Student: What chemical problem does this site on adenosylmethionine decarboxylase from Alphaproteobacteria pose?

Tutor: Its helices and loops mix nonpolar side chains with acids and bases, so a binder must cover greasy surface while accommodating both charges. Every structure and outcome here is computed, with nothing measured.

Student: The target is: MQTNASHGEWAGLHLLIDFWDADNTDSLELCSAALRAAAEACGSTLLDLSIRKYGELGGVSGVGLLAESHISIHTWSEYRRASCDVYVCGQCDPYMCVPVLKKLFNTDRMKLTEIKRMLEFKA

The starting binder, 88 residues long, is: GKSLKEIAKEILEEVEENIDEFEEEVEELGEEIEDYASLKKDVARAKKFRKEFLEDIEKMPPEEALMDARIFSHIIRIALKLVKRRRQ

Predicted starting complex, target first:
């Protein structure tokens, strides 16, 4: 496989995405559907999805194993909040997951932090 | 041709049909399944989202309206597929 030379200083892109005033934080089915849609949107193959709902008032915790890395969500239904992370390598674009997750949680109150991984090591 | 907002509205009209089908599949699973109440709540949420989205679409930038409509449609179609699998 030929890699893009634009990755010369880093090899993975990690997005940490927090949502406030989030809807659907207690929906196993909609969260599952959205994680599958997000994997497709970023150009990755979803190899496995492990997702659970905790208690009547609890949230959803889900982790999707991707051919290129992973995507996860953890929600607090009582506070209408969600914490997500998307880590991808190669040719995938993790930013394509953002509008999918944003539509699932139906909120504009979002914070995104980008972390470039596998940067040149500095002792 | 059609504007991006006209396309988005057409997608939302098709989504209504998918939500109606989703509701029918939930009713065919029946009240006795463990998460029937949760699935009924998801149907109600999907209907509310579509209605609010349609009301807001004229105020949205055209490219965002189309992108969001496609995303919403995709999520609903996947949710419908997952519910249909429950009968197997």

Swaps change binder residues, and the contacts we name are on the target. Each variant is compared with the parent, the best design so far.

In helix 2, R45 forms a salt bridge with D26; in helix 3, F72 grazes K103. Does R45->K/F72->Q give the target a stronger partner?

Tutor: No, a weaker one is predicted, with no reliable binding arrangement. Either swap could be responsible.

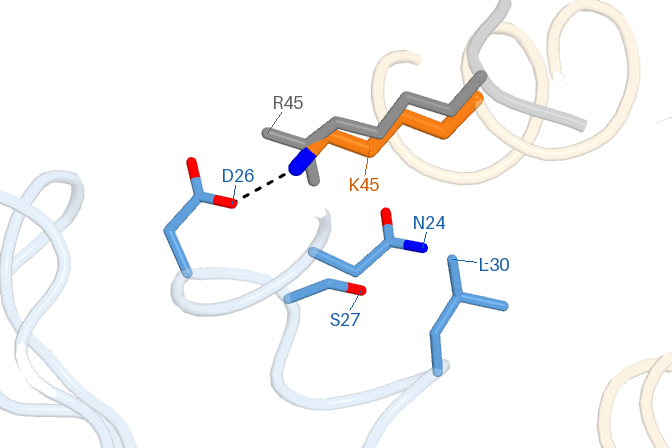
R45->K near target N24, D26, S27 and L30, with the old side chain gray, the new one orange and target residues blue. These views use one predicted model apiece and draw its polar contacts as dashes; only those that persist from model to model count as bonds in the text.

Student: I71, in helix 3, rests against P99, V100 and K103. After I71->F, is binding more or less avid?

Tutor: Far less avid, the prediction suggests. No convincing complex forms, perhaps because the ring is too bulky here.

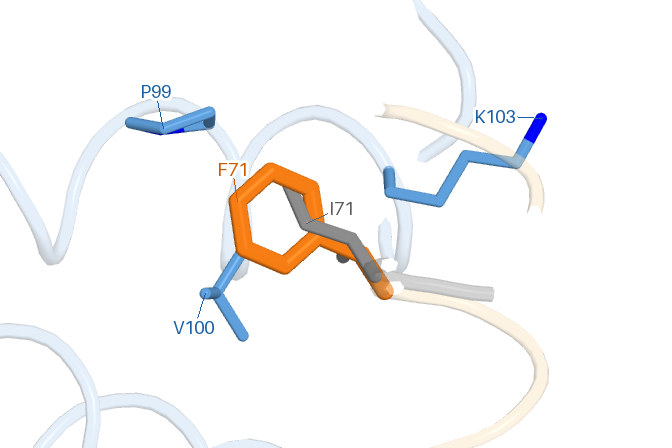
I71->F with target P99, V100 and K103.

Student: D42, in helix 2, hydrogen-bonds to S27 and touches L30. Tell me if D42->Q compromises binding.

Tutor: Yes, severely in the model, which cannot place the binder with certainty. Added length or lost charge might explain it.

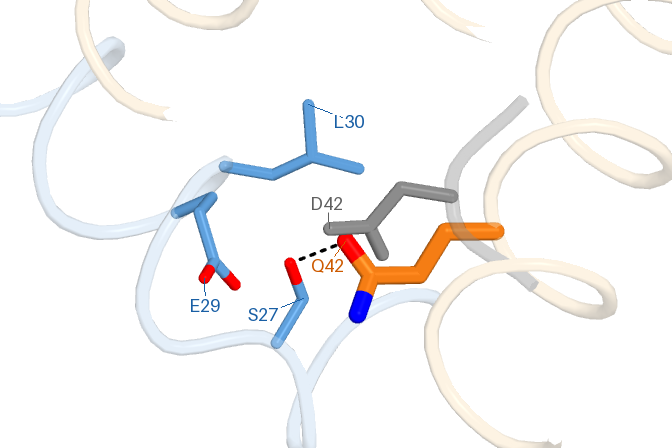
D42->Q with target S27, E29 and L30.

Student: R86, in helix 3, pairs with E29. Does R86->K make a stronger partner?

Tutor: No, an equivalent one is expected. Lysine keeps the positive charge and the salt bridge.

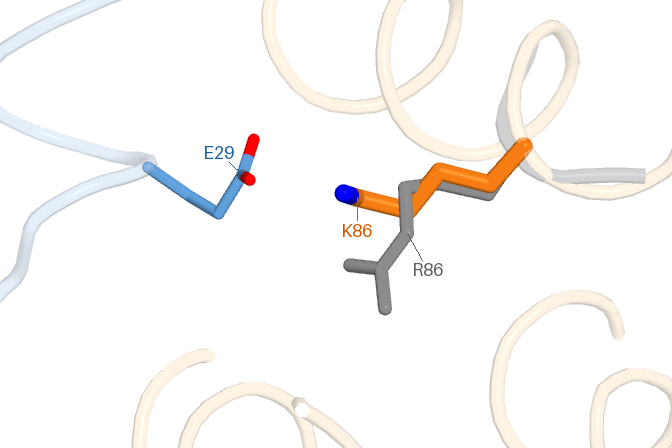
R86->K with target E29.

Student: Back at D42, the partner of S27, how avid is binding after D42->N?

Tutor: Predicted avidity falls sharply, and the placement is again unreliable. Asparagine is about aspartate's size, so the charged carboxylate probably matters, perhaps as a better hydrogen-bond acceptor.

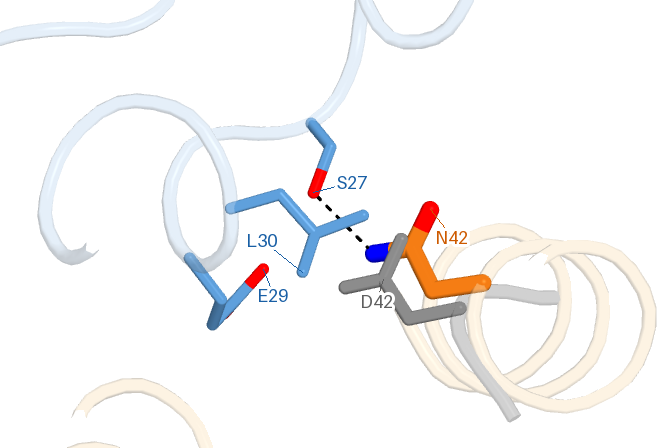
D42->N with target S27, E29 and L30.

Student: I78, in helix 3, lies against A33, R36 and A37. Does I78->D compromise binding?

Tutor: Yes, modelled binding suffers badly, with no dependable arrangement. Aspartate may be too short and polar to cover that surface.

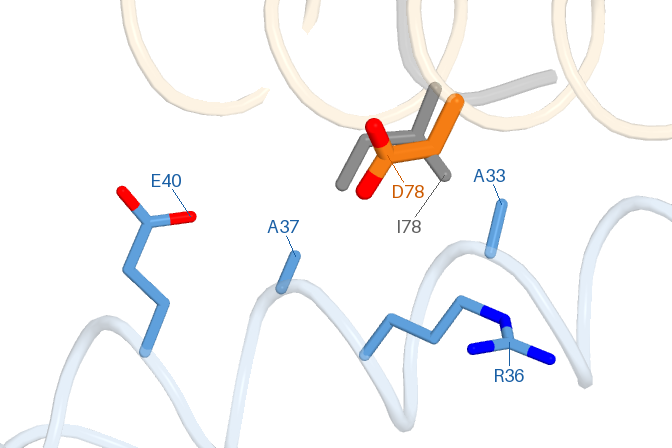
I78->D with target A33, R36, A37 and E40.

Student: I75, on the same helix, contacts A34. Could you check whether I75->K gives a stronger partner?

Tutor: A far weaker one is predicted, without a trustworthy complex. Burying a charge on nonpolar surface is probably costly.

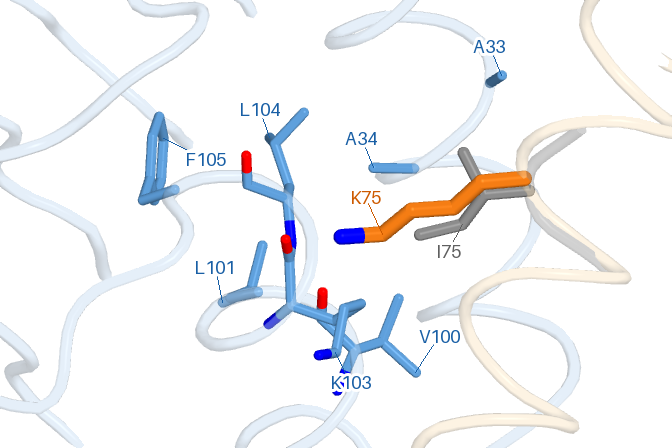
I75->K laid onto the parent's pose, with target A33, A34, V100, K103 and L104 among the residues drawn.

Student: R86 still bridges to E29. After R86->Y, is binding more or less avid?

Tutor: Apparently neither; predicted binding looks unchanged. Tyrosine hydrogen-bonds to E29, binder L82 meets S32, and binder D35 is no longer near the like-charged E29. A positive charge seems optional here.

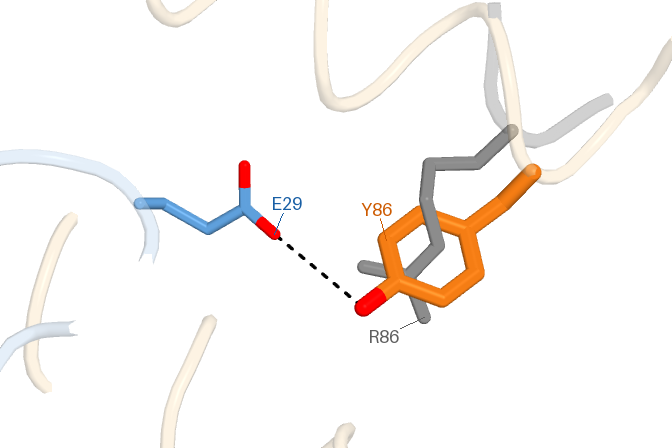
R86->Y with target E29.

Student: D68, in helix 3, lies against K103 and forms a salt bridge with it. Does D68->K compromise binding?

Tutor: Yes, heavily, by prediction, and no clear arrangement emerges. Attraction presumably becomes repulsion between two lysines.

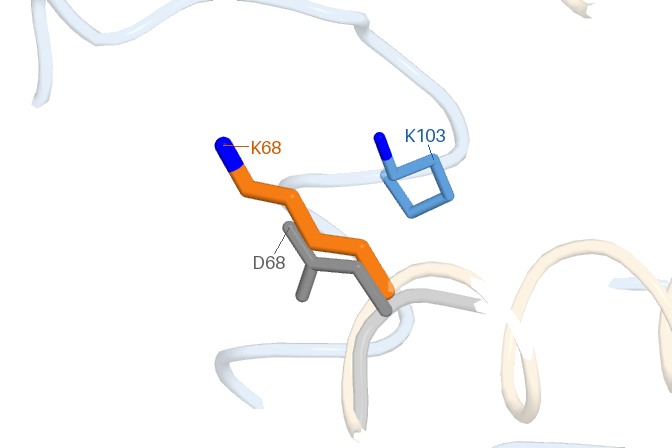
D68->K laid onto the parent's pose, with target K103.

Student: Along the same helix from that D68 bridge, L82 brushes E29, S32, A33 and R36. Does D68->I/L82->S make a stronger partner?

Tutor: No, the model gives a weaker one, uncertainly placed. Losing the bridge is a plausible cause, but serine may contribute.

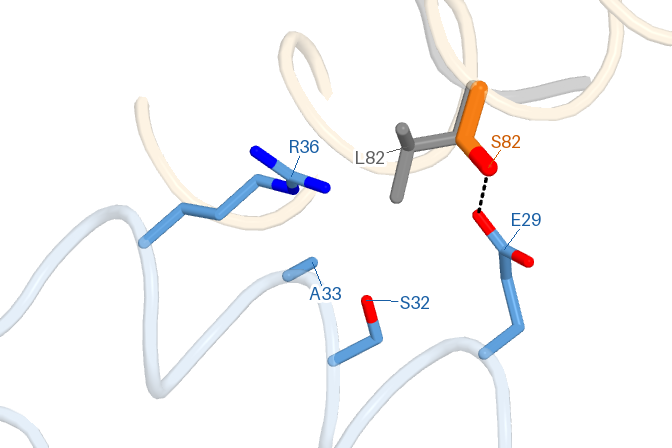
L82->S with target E29, S32, A33 and R36.

Student: F49, in helix 2, leans on N106. After F49->L, is binding more or less avid?

Tutor: Far more avid, the prediction suggests, so this becomes the parent. Leucine keeps N106, and binder R45 gains S27 and L30. Meanwhile binder D42 loses L30, M67 loses P99, and E52 nears the like-charged D23. The smaller side chain may let helix 2 settle differently.

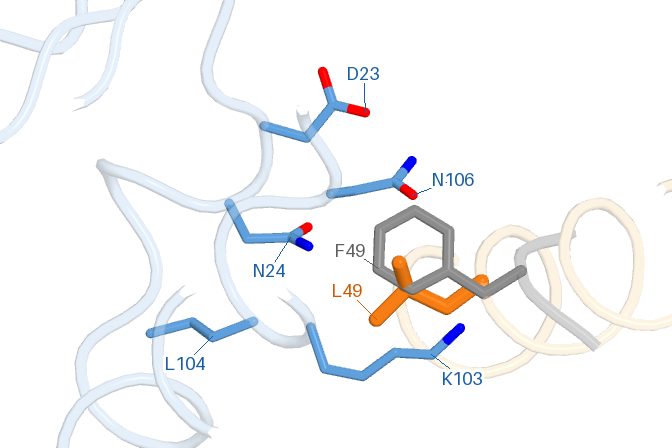
F49->L with target D23, N24, K103, L104 and N106.

Student: I75 now touches A34 and V100. Tell me if I75->Y compromises binding.

Tutor: Yes, greatly in the model, leaving no credible complex. Like lysine, tyrosine is longer and polar-tipped, so this spot probably needs something compact and nonpolar.

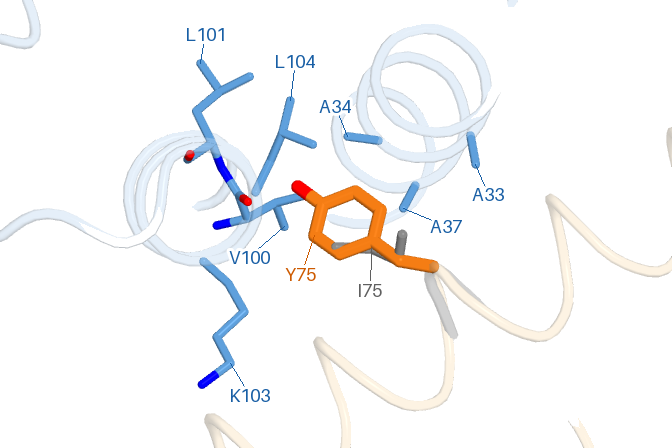
I75->Y laid onto the parent's pose, with target A33, A34, A37, V100 and L104 among the residues drawn.

Student: L49 sits against N106. Does L49->V give a stronger partner?

Tutor: No, a weaker one is expected. Valine still reaches N106, but binder R45 loses L30. Leucine seems to fit better than either the larger ring or the shorter, less helix-friendly valine.

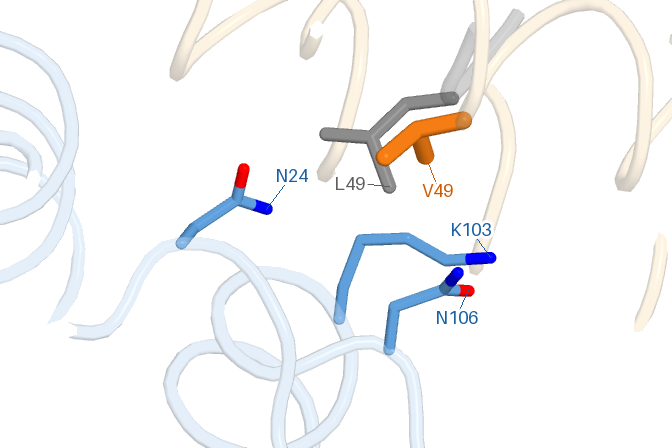
L49->V with target N24, K103 and N106.

Student: I33, in a binder loop, has no lasting target contact. After I33->G, is binding more or less avid?

Tutor: More avid, as computed, and the swap is kept. Glycine makes no lasting contact either, so the contacts don't explain the gain.

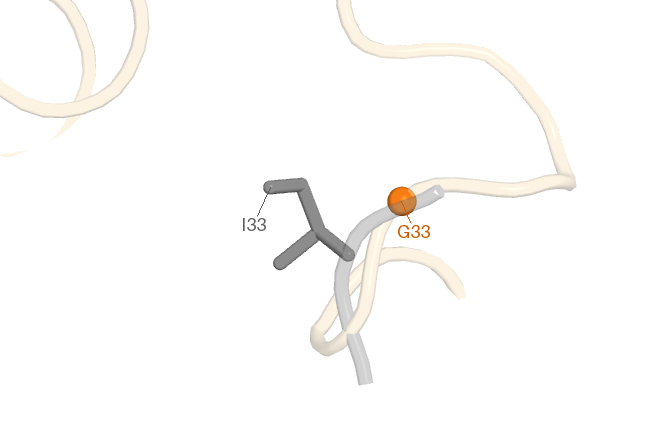
I33->G, with no target residue close enough to draw.

Student: E52, in helix 2, hydrogen-bonds to N106 near the acidic D23, while I71 covers P99, V100 and K103. Does E52->S/I71->Y compromise binding?

Tutor: Yes, the predicted loss is large. Serine only skims N106, and tyrosine keeps P99 and V100 but loses K103, as does binder I75. The ring is suspect, given I71->F, but the lost hydrogen bond could matter too.

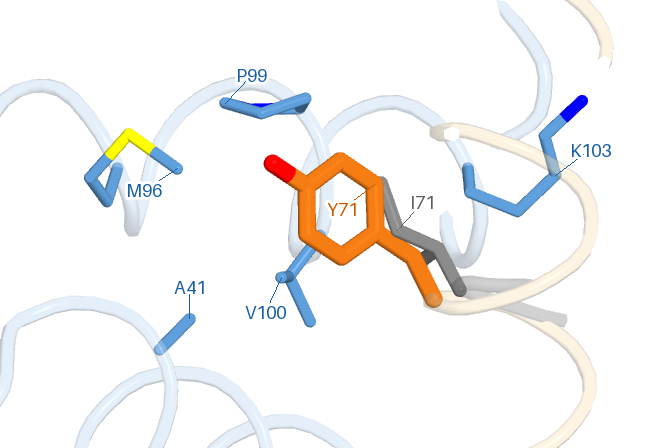
I71->Y with target A41, M96, P99, V100 and K103.

Student: E52 still bonds to N106, and I78 covers A33, R36 and A37. Does E52->D/I78->E make a stronger partner?

Tutor: Yes, a stronger one is predicted, and both swaps carry forward. D52 keeps the hydrogen bond and remains near D23. E78 lies against A33 and R36 but loses A37 and sits near the like-charged E40, while binder L82 gains S32 and A33. Glutamate's extra carbon may allow packing that aspartate at 78 could not, though the parent differs and neither swap can be credited alone.

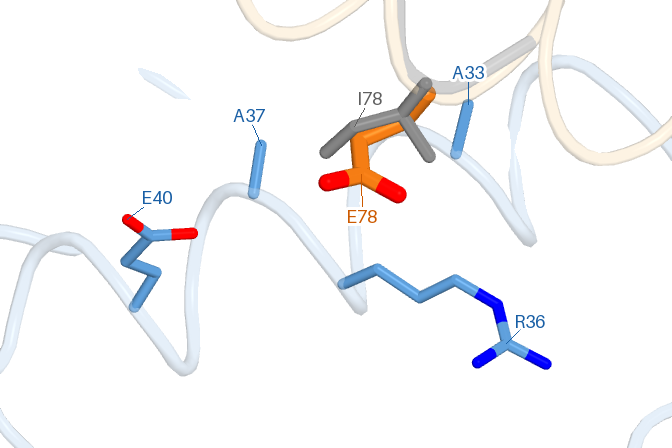
I78->E with target A33, R36, A37 and E40.

Student: L39, in helix 2, rests on E29, and F72 now presses against K103. After L39->N/F72->Y, is binding more or less avid?

Tutor: Much less avid, by prediction. Asparagine hardly reaches E29, while tyrosine retains K103. Lost packing at 39 may be the cause, but the added hydroxyl isn't ruled out.

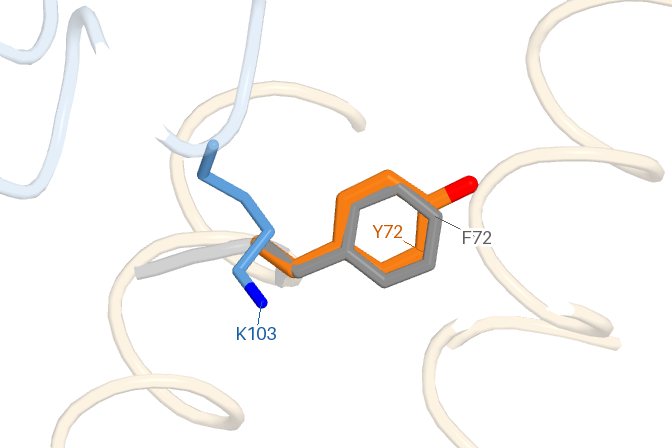
F72->Y with target K103.

Student: Which design comes out best overall?

Tutor: The one carrying I33->G/F49->L/E52->D/I78->E. It has a confidently modelled interface and is predicted to bind far better than the start: GKSLKEIAKEILEEVEENIDEFEEEVEELGEEGEDYASLKKDVARAKKLRKDFLEDIEKMPPEEALMDARIFSHIIREALKLVKRRRQ

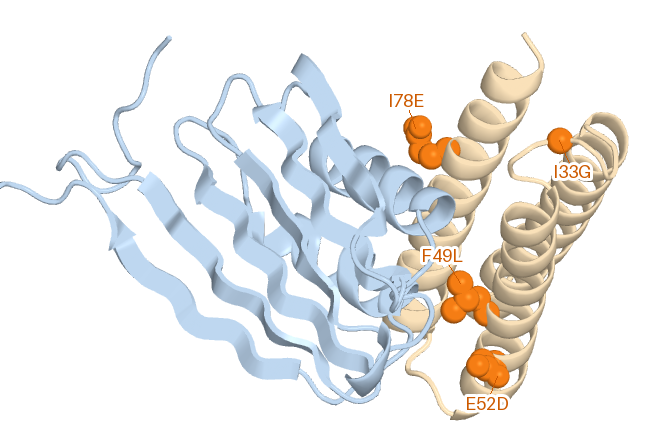
The final complex, with the target pale blue, the binder pale orange and side chains that differ from the start as orange spheres.

Student: So what does this target want from a binder?

Tutor: The predictions favor compact nonpolar side chains at binder positions 71 and 75, over target P99, V100 and K103, with aspartate at 68 to pair with K103. On helix 2 they favor aspartate at 42 for S27 and leucine at 49 beside N106. The best design also pairs binder K41 and R45 with D26, and K48 with D23, and lays L39 against E29 and L82 against S32, A33 and R36, though these are not tested singly.

Glycine at 33 is favored for unclear reasons, and D52 with E78 as a pair. Position 86 accepts arginine, lysine or tyrosine facing E29. The predictions argue against aromatic rings at 71, lysine or tyrosine at 75, amides at 42, lysine at 68, aspartate at 78, and phenylalanine or valine at 49.